# Changing a nanobody against a DUF4157 domain

Target, a DUF4157 domain-containing protein from Gammaproteobacteria: MLEQIENWIDSTNLKYSSQKVSCDKFSNEFDGFYPTEFLKNAYYVVVDQIPKPDFVGLREMGLGDFVDMDAAGITYKNTYYILPHVATNLRVHFHELVHVAQ

Starting nanobody: DVQLVESGGGLVQPGGSLRLSCAASGDISSINSTGWYRQAPGKQRELVATITSGGTTNYADSVKGRFTISRDNAKNTVYLQMNSLRPEDTAVYYCNALLGSIYVGIRFYWGQGTLVTVSS

The predicted pose of the binder on its target:
């Protein structure tokens, strides 16, 4: 199960690799909060639908609430996915970058 | 971030018992489940047992009735009580924390592992 989840995350980030936007564009806005090198290696994708895994067994692993919740943004490793209506909101980007840093 | 520190591994005779501990620190409120995995030499890592934040447990068939996973919320520690140990239980045992929420996506963290050797 964990290997399936990690493979799904990596495949999803690869699927969107041509649509990624580097977060180094936020270097001035987030100066003093995130190092520039961190921002250069963080990415976002604006998507019409937030990608989530749908494997059998996710609920038994404790991910039932995750599968069922609607989200305007979600983070997988160094890439976050956000809906268009929040993509211009700098606070949303700041928040998602906390999760990339985690 | 979540940090996991395993302890309790060692050498034990067949039929013996050990209790493994996995102490969690950091942003532990986000953990959805904690599990024990093991990897024997030359084999792939396999699931042993999991416990969700709600207390639901799951066990590999090979350890059912012999191993018990439990959690002490006051100590932020998950235990694996291993009874009736067999030579085939010999492995490095890894603790894993699985996090899943709209805030963090899906993340998991591994401990460094603790060696369990069952040998006469």
């Amino acid at each position: 199960m964990l290997e399936q989840i990690e493979n799904w995350i990596d495949s999803t980030n690869l699927k969107y690799s041509s649509q990624k936007v580097s977060c180094d564009k936020f270097s001035n806005e987030f100066d003093g909060f995130y190092p520039t090198e961190f921002l250069k290696n963080a990415y976002y994708v604006v998507v019409d639908q937030i990608p989530k895994p749908d494997f059998v067994g996710l609920r038994e692993m404790g991910l039932g609430d995750f599968v069922d919740m609607d989200a305007a943004g979600i983070t997988y490793k160094n890439t976050y996915y956000i809906l268009p209506h929040v993509a211009t909101n700098l606070r949303v980007h700041f928040h998602e970058l906390v999760h990339v840093a985690q | 971030d979540v940090q996991l520190v395993e302890s309790g591994g060692g050498l034990v005779q067949p039929g013996g018992s050990l209790r493994l501990s996995c102490a969690a620190s950091g942003d532990i409120s986000s953990i959805n489940s904690t599990g024990w995995y093991r990897q024997a030499p030359g084999k792939q890592r396999e699931l042993v047992a999991t416990i969700t934040s709600g207390g639901t447990t799951n066990y590999a068939d090979s350890v059912k009735g012999r191993f018990t996973i439990s959690r002490d919320n006051a100590k932020n520690t998950v235990y694996l009580q291993m009874n009736s140990l067999r030579p085939e239980d010999t492995a490095v045992y890894y603790c894993n924390a699985l996090l899943g929420s709209i805030y963090v996506g899906i993340r998991f963290y591994w401990g460094q592992g603790t060696l369990v050797t069952v040998s006469s």

The nanobody began against a largely hydrophobic site, including the target's helical L2, I5, M61, L63 and F66, with CDR3 also reaching M69, A71 and H99. Numbering runs sequentially along each chain rather than following an antibody scheme. All structures and outcomes here were computed, and none was measured experimentally.

## I106L

The binder's I106, in CDR3, lay against the target's I5, I9, P53 and F66. With leucine there, the design ranked about the same, and the change was dropped. Leucine additionally reached the target's L63 and Y76, but either isomer apparently suited this hydrophobic patch.

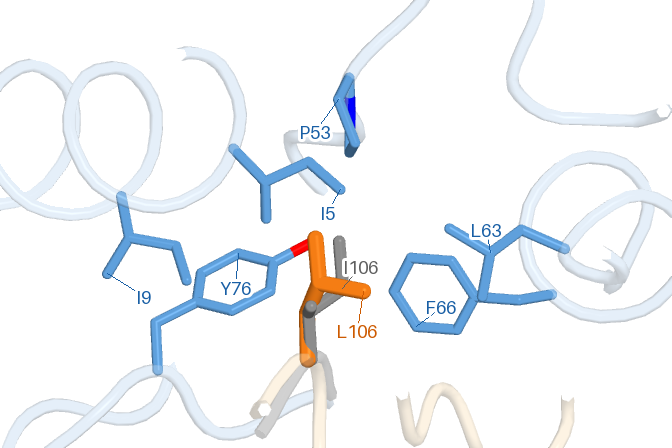
I106L beside target I5, I9, L63 and F66, with the old side chain gray, the new one orange and target residues blue. Only one of the repeated predictions is pictured each time, with dashes for its possible hydrogen bonds; a bond that most other predictions lack is treated as absent in the text.

## G105I and I106V

This variant shortened I106 and enlarged its CDR3 neighbor G105, which grazed the target's F66, I74, T75 and Y76. It ranked worse than the start and had no reliable placement. Crowding at 105 or reduced hydrophobic contact at 106 could have been responsible.

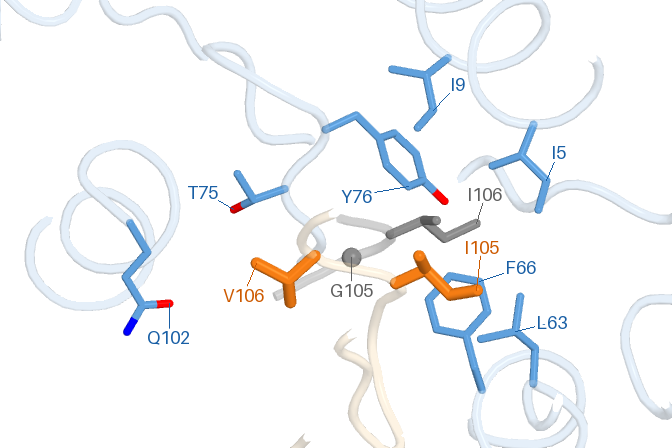
G105I and I106V, overlaid on the earlier pose, near target I5, F66 and Y76.

## I102Q

In CDR3, I102 rested on the target's loop residues M69 and A71. Glutamine ranked better, giving a new best design. It retained only the M69 contact, so the contacts did not explain the gain, though a polar side chain may suit this loop.

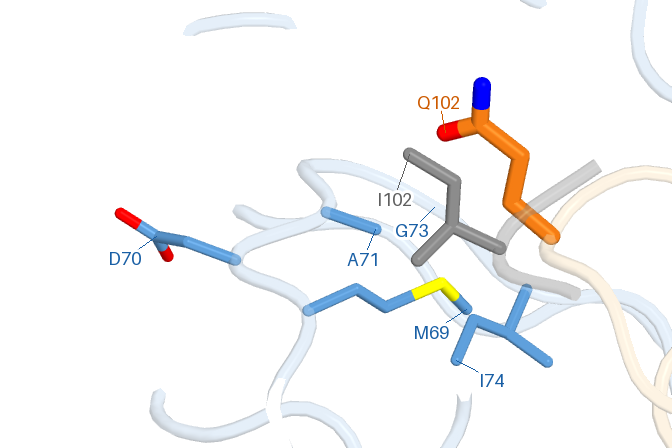
I102Q near target M69, D70 and A71.

## N96F and Y103W

At the base of CDR3, N96 touched the target's L2. Further along, Y103 lay against target H95 and H99, with its backbone hydrogen-bonded to H99. The double change ranked far better and was carried forward.

F96 contacted both L2 and M61, a fitting place for a nonpolar ring. W103 settled against target A72, G73, V92 and E96, and formed backbone-to-backbone hydrogen bonds with the strand residues G73 and T75. The binder's Y37 and Q102 also gained hydrogen bonds to the backbones of target L2 and A72, respectively. Greater hydrophobic burial and strand pairing probably helped, but neither change was tested alone.

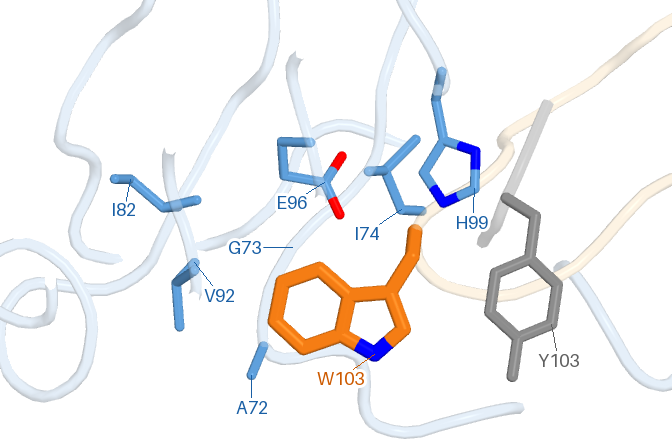
Y103W among target A72, G73, V92, E96 and H99.

## W103T and V104T

Threonines replaced the binder's W103, with its strand contacts, and V104, which leaned on target H99. The pair ranked worse than the best design so far. T103 contacted H99 instead of the strand, T104 only brushed target T75, and the binder's Q102 lost its hydrogen bond. Removing two hydrophobic side chains plausibly loosened the loop.

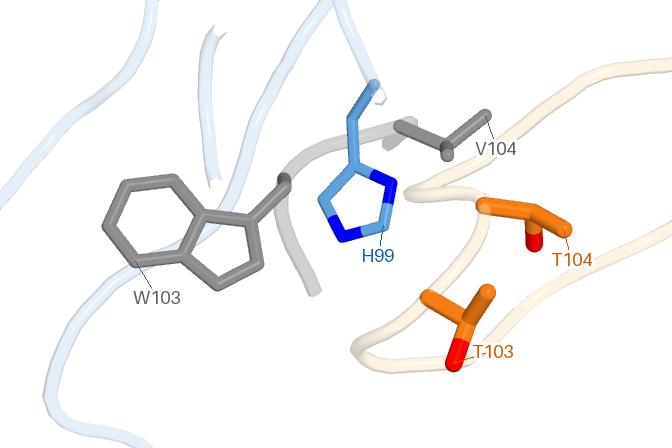
W103T and V104T near target H99, with the old binder overlaid on the new pose.

## Q102Y

The binder's Q102 now touched target M69 and A71 and hydrogen-bonded to the A72 backbone. Tyrosine ranked worse. It made the same contacts, leaving the cause unclear, although both isoleucine and tyrosine had now fared less well than the flexible, polar glutamine.

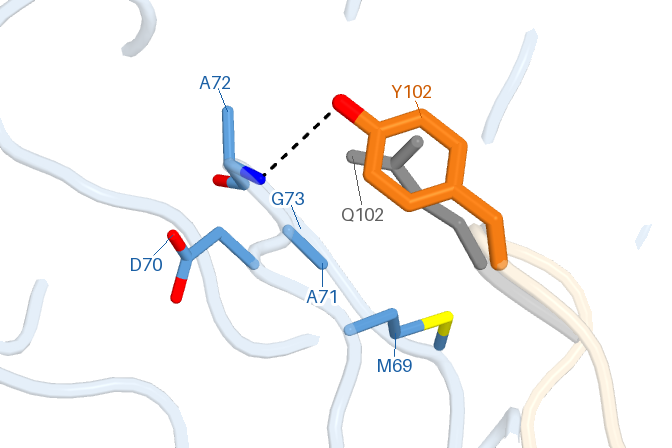
Q102Y beside target M69, A71 and A72.

## S101A

S101 in CDR3 made only glancing contact with the target's F66 and M69. Alanine left the ranking essentially unchanged and was not kept. Its contacts were equally faint, suggesting that the serine hydroxyl contributed little.

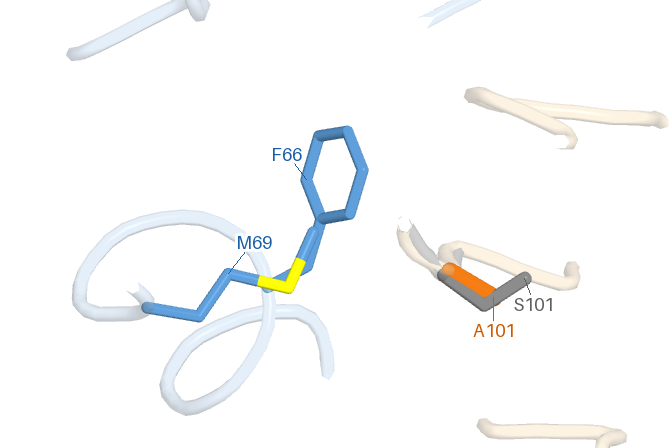
S101A near target F66 and M69.

## V104T

Here the binder's V104, resting on target H99, was changed by itself. The variant ranked worse. Threonine lost H99 and just skimmed target T75. Since the two side chains have similar shapes, swapping a methyl for a hydroxyl was the likely cost. This change could also have accounted for the earlier double-threonine result.

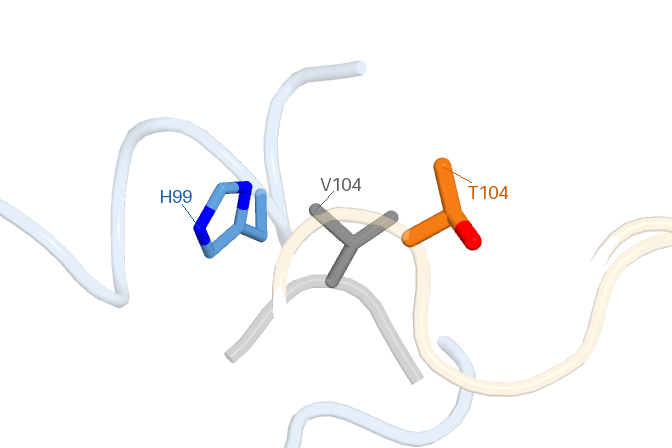
V104T beside target H99.

## S33G and T52N

S33 in CDR1 hydrogen-bonded to the target's M61 backbone, while T52 in CDR2 sat against target G62. Together, the replacements ranked worse. G33 scarcely reached M61, and N52 exchanged the G62 contact for a hydrogen bond to the target's E60 backbone. That new bond apparently did not repay the losses.

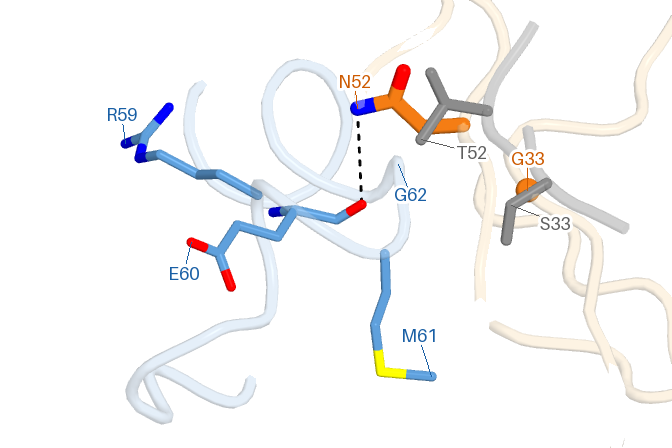
S33G and T52N near target E60, M61 and G62.

## N58Y and R107N

N58 in CDR2 lightly touched target E60, and R107 in CDR3 hydrogen-bonded to the target's H99 backbone. This variant ranked far worse. Neither new residue held a consistent contact. Asparagine was probably too short to replace arginine's bond, though Y58 may have shared the blame.

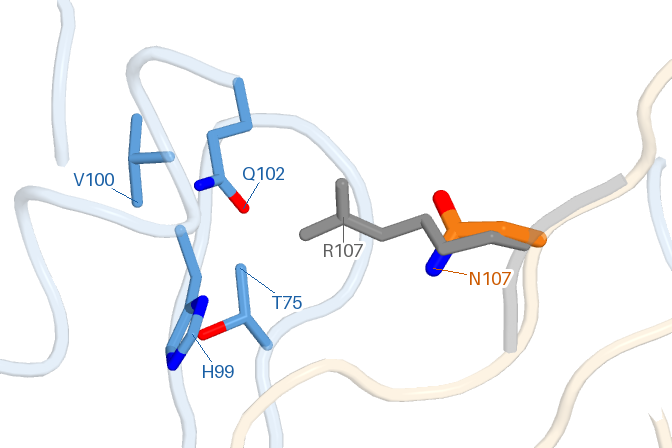
R107N near target T75, H99, V100 and Q102.

## V104H and G105S

These changes replaced the binder's V104, against target H99, and G105, close to target F66 and I74 through Y76. The result ranked far worse, without a dependable bound arrangement. Histidine, like threonine, made position 104 more polar, while serine may have crowded the strand.

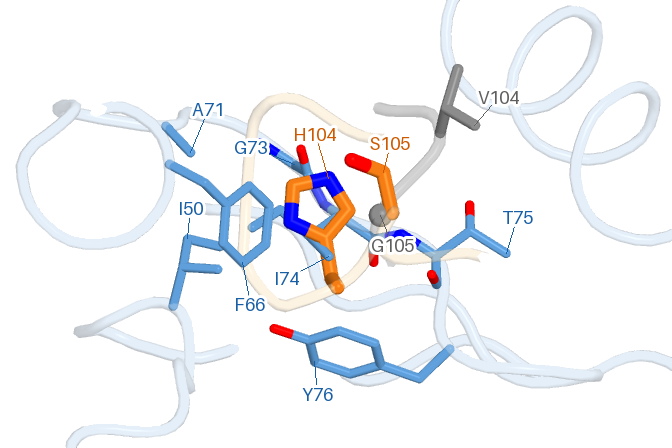
V104H and G105S, superimposed on the earlier pose, near target F66, I74, T75 and Y76.

## S33Q

The binder's S33, hydrogen-bonded to the target's M61 backbone, became glutamine. On its own, this ranked worse. Q33 touched M61 without the bond, the binder's T50 and F96 lost M61, and its Y37 lost the hydrogen bond to target L2. The longer side chain seemed to push neighboring residues off the target.

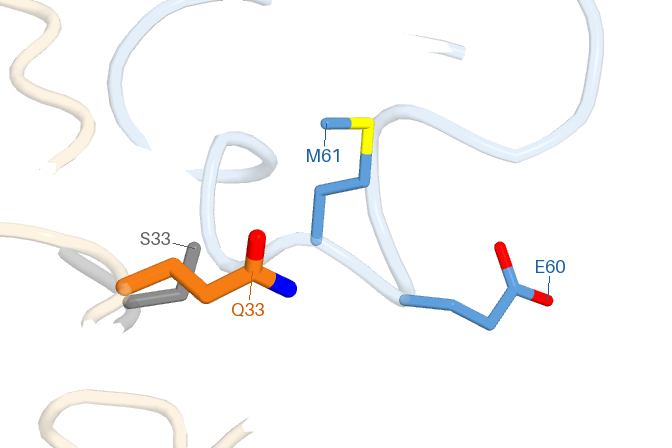
Target E60 and M61 beside S33Q.

## I106L in the updated design

The binder's I106, now contacting target I5, P53 and F66, was again changed to leucine. The ranking stayed about level, so isoleucine remained. L106 added target I9, L63 and Y76 and a backbone hydrogen bond with T75, but the binder's Q102 and W103 lost contacts at target A71 and A72. The gains and losses may have canceled.

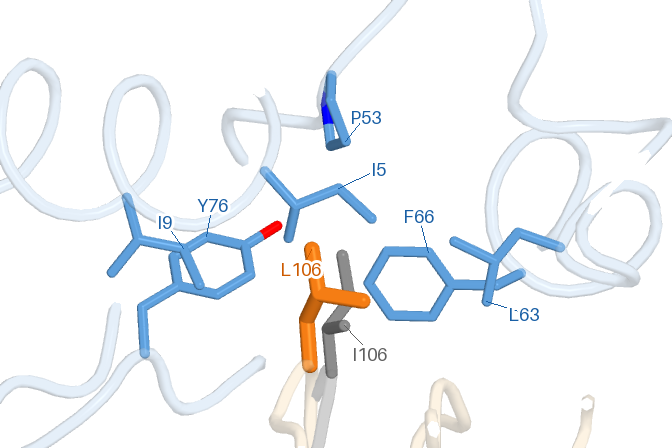
I106L among target I5, I9, P53, L63, F66 and Y76.

## G100V and G105S

Two CDR3 glycines received side chains: G100, which skirted target L63 and F66, and G105, beside the target strand. The design ranked far worse and could not be placed with confidence. Glycine permits tight turns and close approach, and either might have been lost. All three variants altering G105 lacked a reliable pose, but each carried a second change.

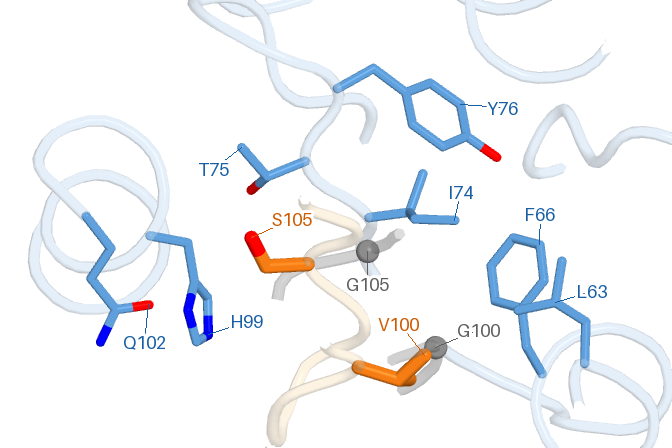
G100V and G105S near target L63, F66, I74, T75 and Y76.

## L98F and R107Y

In CDR3, L98 nestled among target L2, M61 and L63, while R107 bonded to the target's H99 backbone. With aromatics at both positions, the variant ranked far worse, and its pose was uncertain. Phenylalanine may have overfilled leucine's space, or tyrosine may have failed to replace arginine's bond.

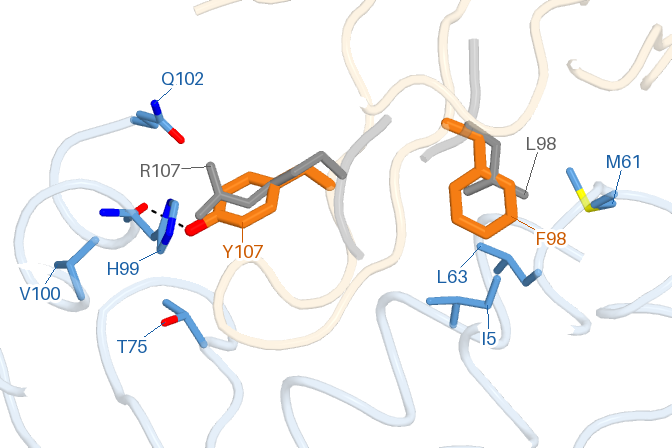
L98F and R107Y with target M61, L63, H99 and Q102.

## T50V and S101R

T50 in CDR2 lay against target M61, and the binder's S101 sat at the fringe of target F66 and M69. This pair ranked better and became the best design so far. V50 still touched M61 and R101 remained peripheral, so the contacts offered no clear explanation. Valine may better match methionine's nonpolar side chain, while arginine might complement the acidic target. Neither was isolated.

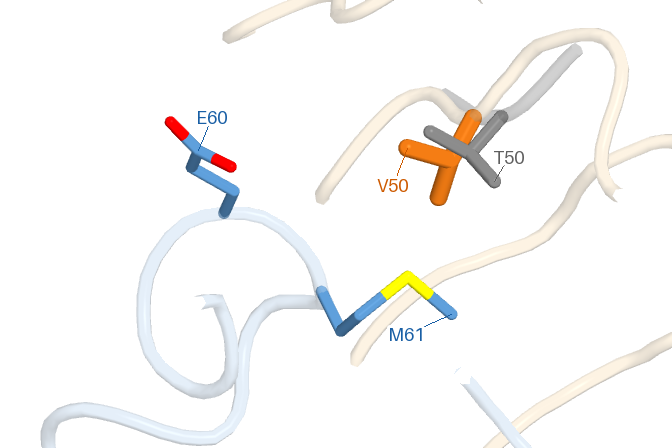
T50V beside target E60 and M61.

## R107P and F108Y

The binder's R107 supplied the hydrogen bond to target H99, and its CDR3 neighbor F108 covered target L2 and E6. Changing both ranked far worse and left no trustworthy pose. Proline cannot donate a hydrogen bond and may have distorted the loop, while tyrosine's added hydroxyl could also have interfered.

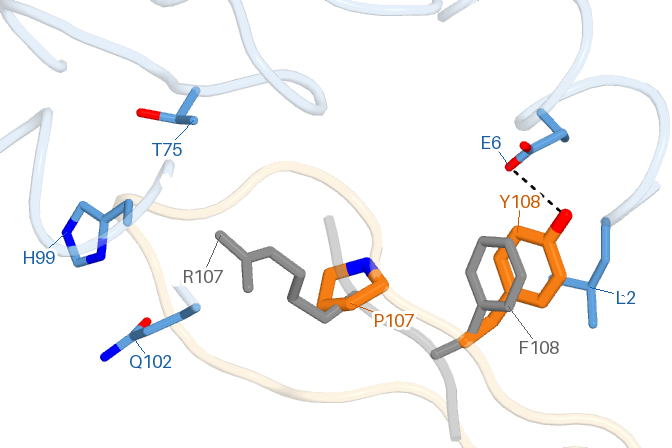
R107P and F108Y near target L2, E6, H99 and Q102.

## R107M

Methionine alone replaced the binder's R107, which bonded to the target's H99 backbone. It ranked worse. M107 made no lasting contact, and the binder's I106 lost target Y76. Length was apparently insufficient without arginine's charged, hydrogen-bonding tip, consistent with the other replacements here.

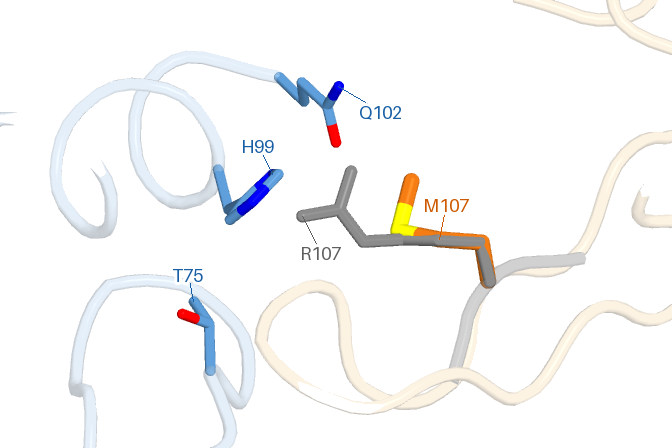
R107M near target T75, H99 and Q102.

## The resulting design

The overall best combined T50V, N96F, S101R, I102Q and Y103W. It ranked far better than the start, with a confidently predicted interface.

Final nanobody: DVQLVESGGGLVQPGGSLRLSCAASGDISSINSTGWYRQAPGKQRELVAVITSGGTTNYADSVKGRFTISRDNAKNTVYLQMNSLRPEDTAVYYCFALLGRQWVGIRFYWGQGTLVTVSS

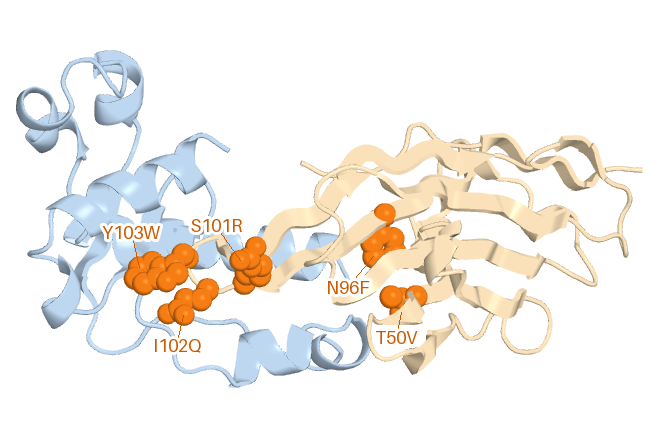
The whole final complex, with the target pale blue, the binder pale orange and side chains differing from the start as orange spheres.

## What this target wants from a binder

The predictions favored nonpolar coverage of the target's L2, M61 and L63, shared among binder Y37, V50, F96, L98, F108 and W110. Binder position 106 accepted isoleucine or leucine against target I5, P53 and F66. W103 reached target V92 while its backbone paired with the G73–T75 strand, and it arrived with F96 in the largest improvement.

Around this core, the predictions favored particular hydrogen-bonding side chains on the binder: a short serine at 33 for the target's M61 backbone, glutamine at 102 for A72, and arginine at 107 for H99. Position 104 preferred nonpolar valine, while 101 accepted serine, alanine or arginine.

The changes to avoid were polar residues at binder position 104, glutamine at 33, tyrosine at 102 and loss of R107. Keeping the binder's G100, G105, L98 and F108 also looked prudent, although that evidence came only from paired changes. Extra contacts alone did not ensure better predicted binding.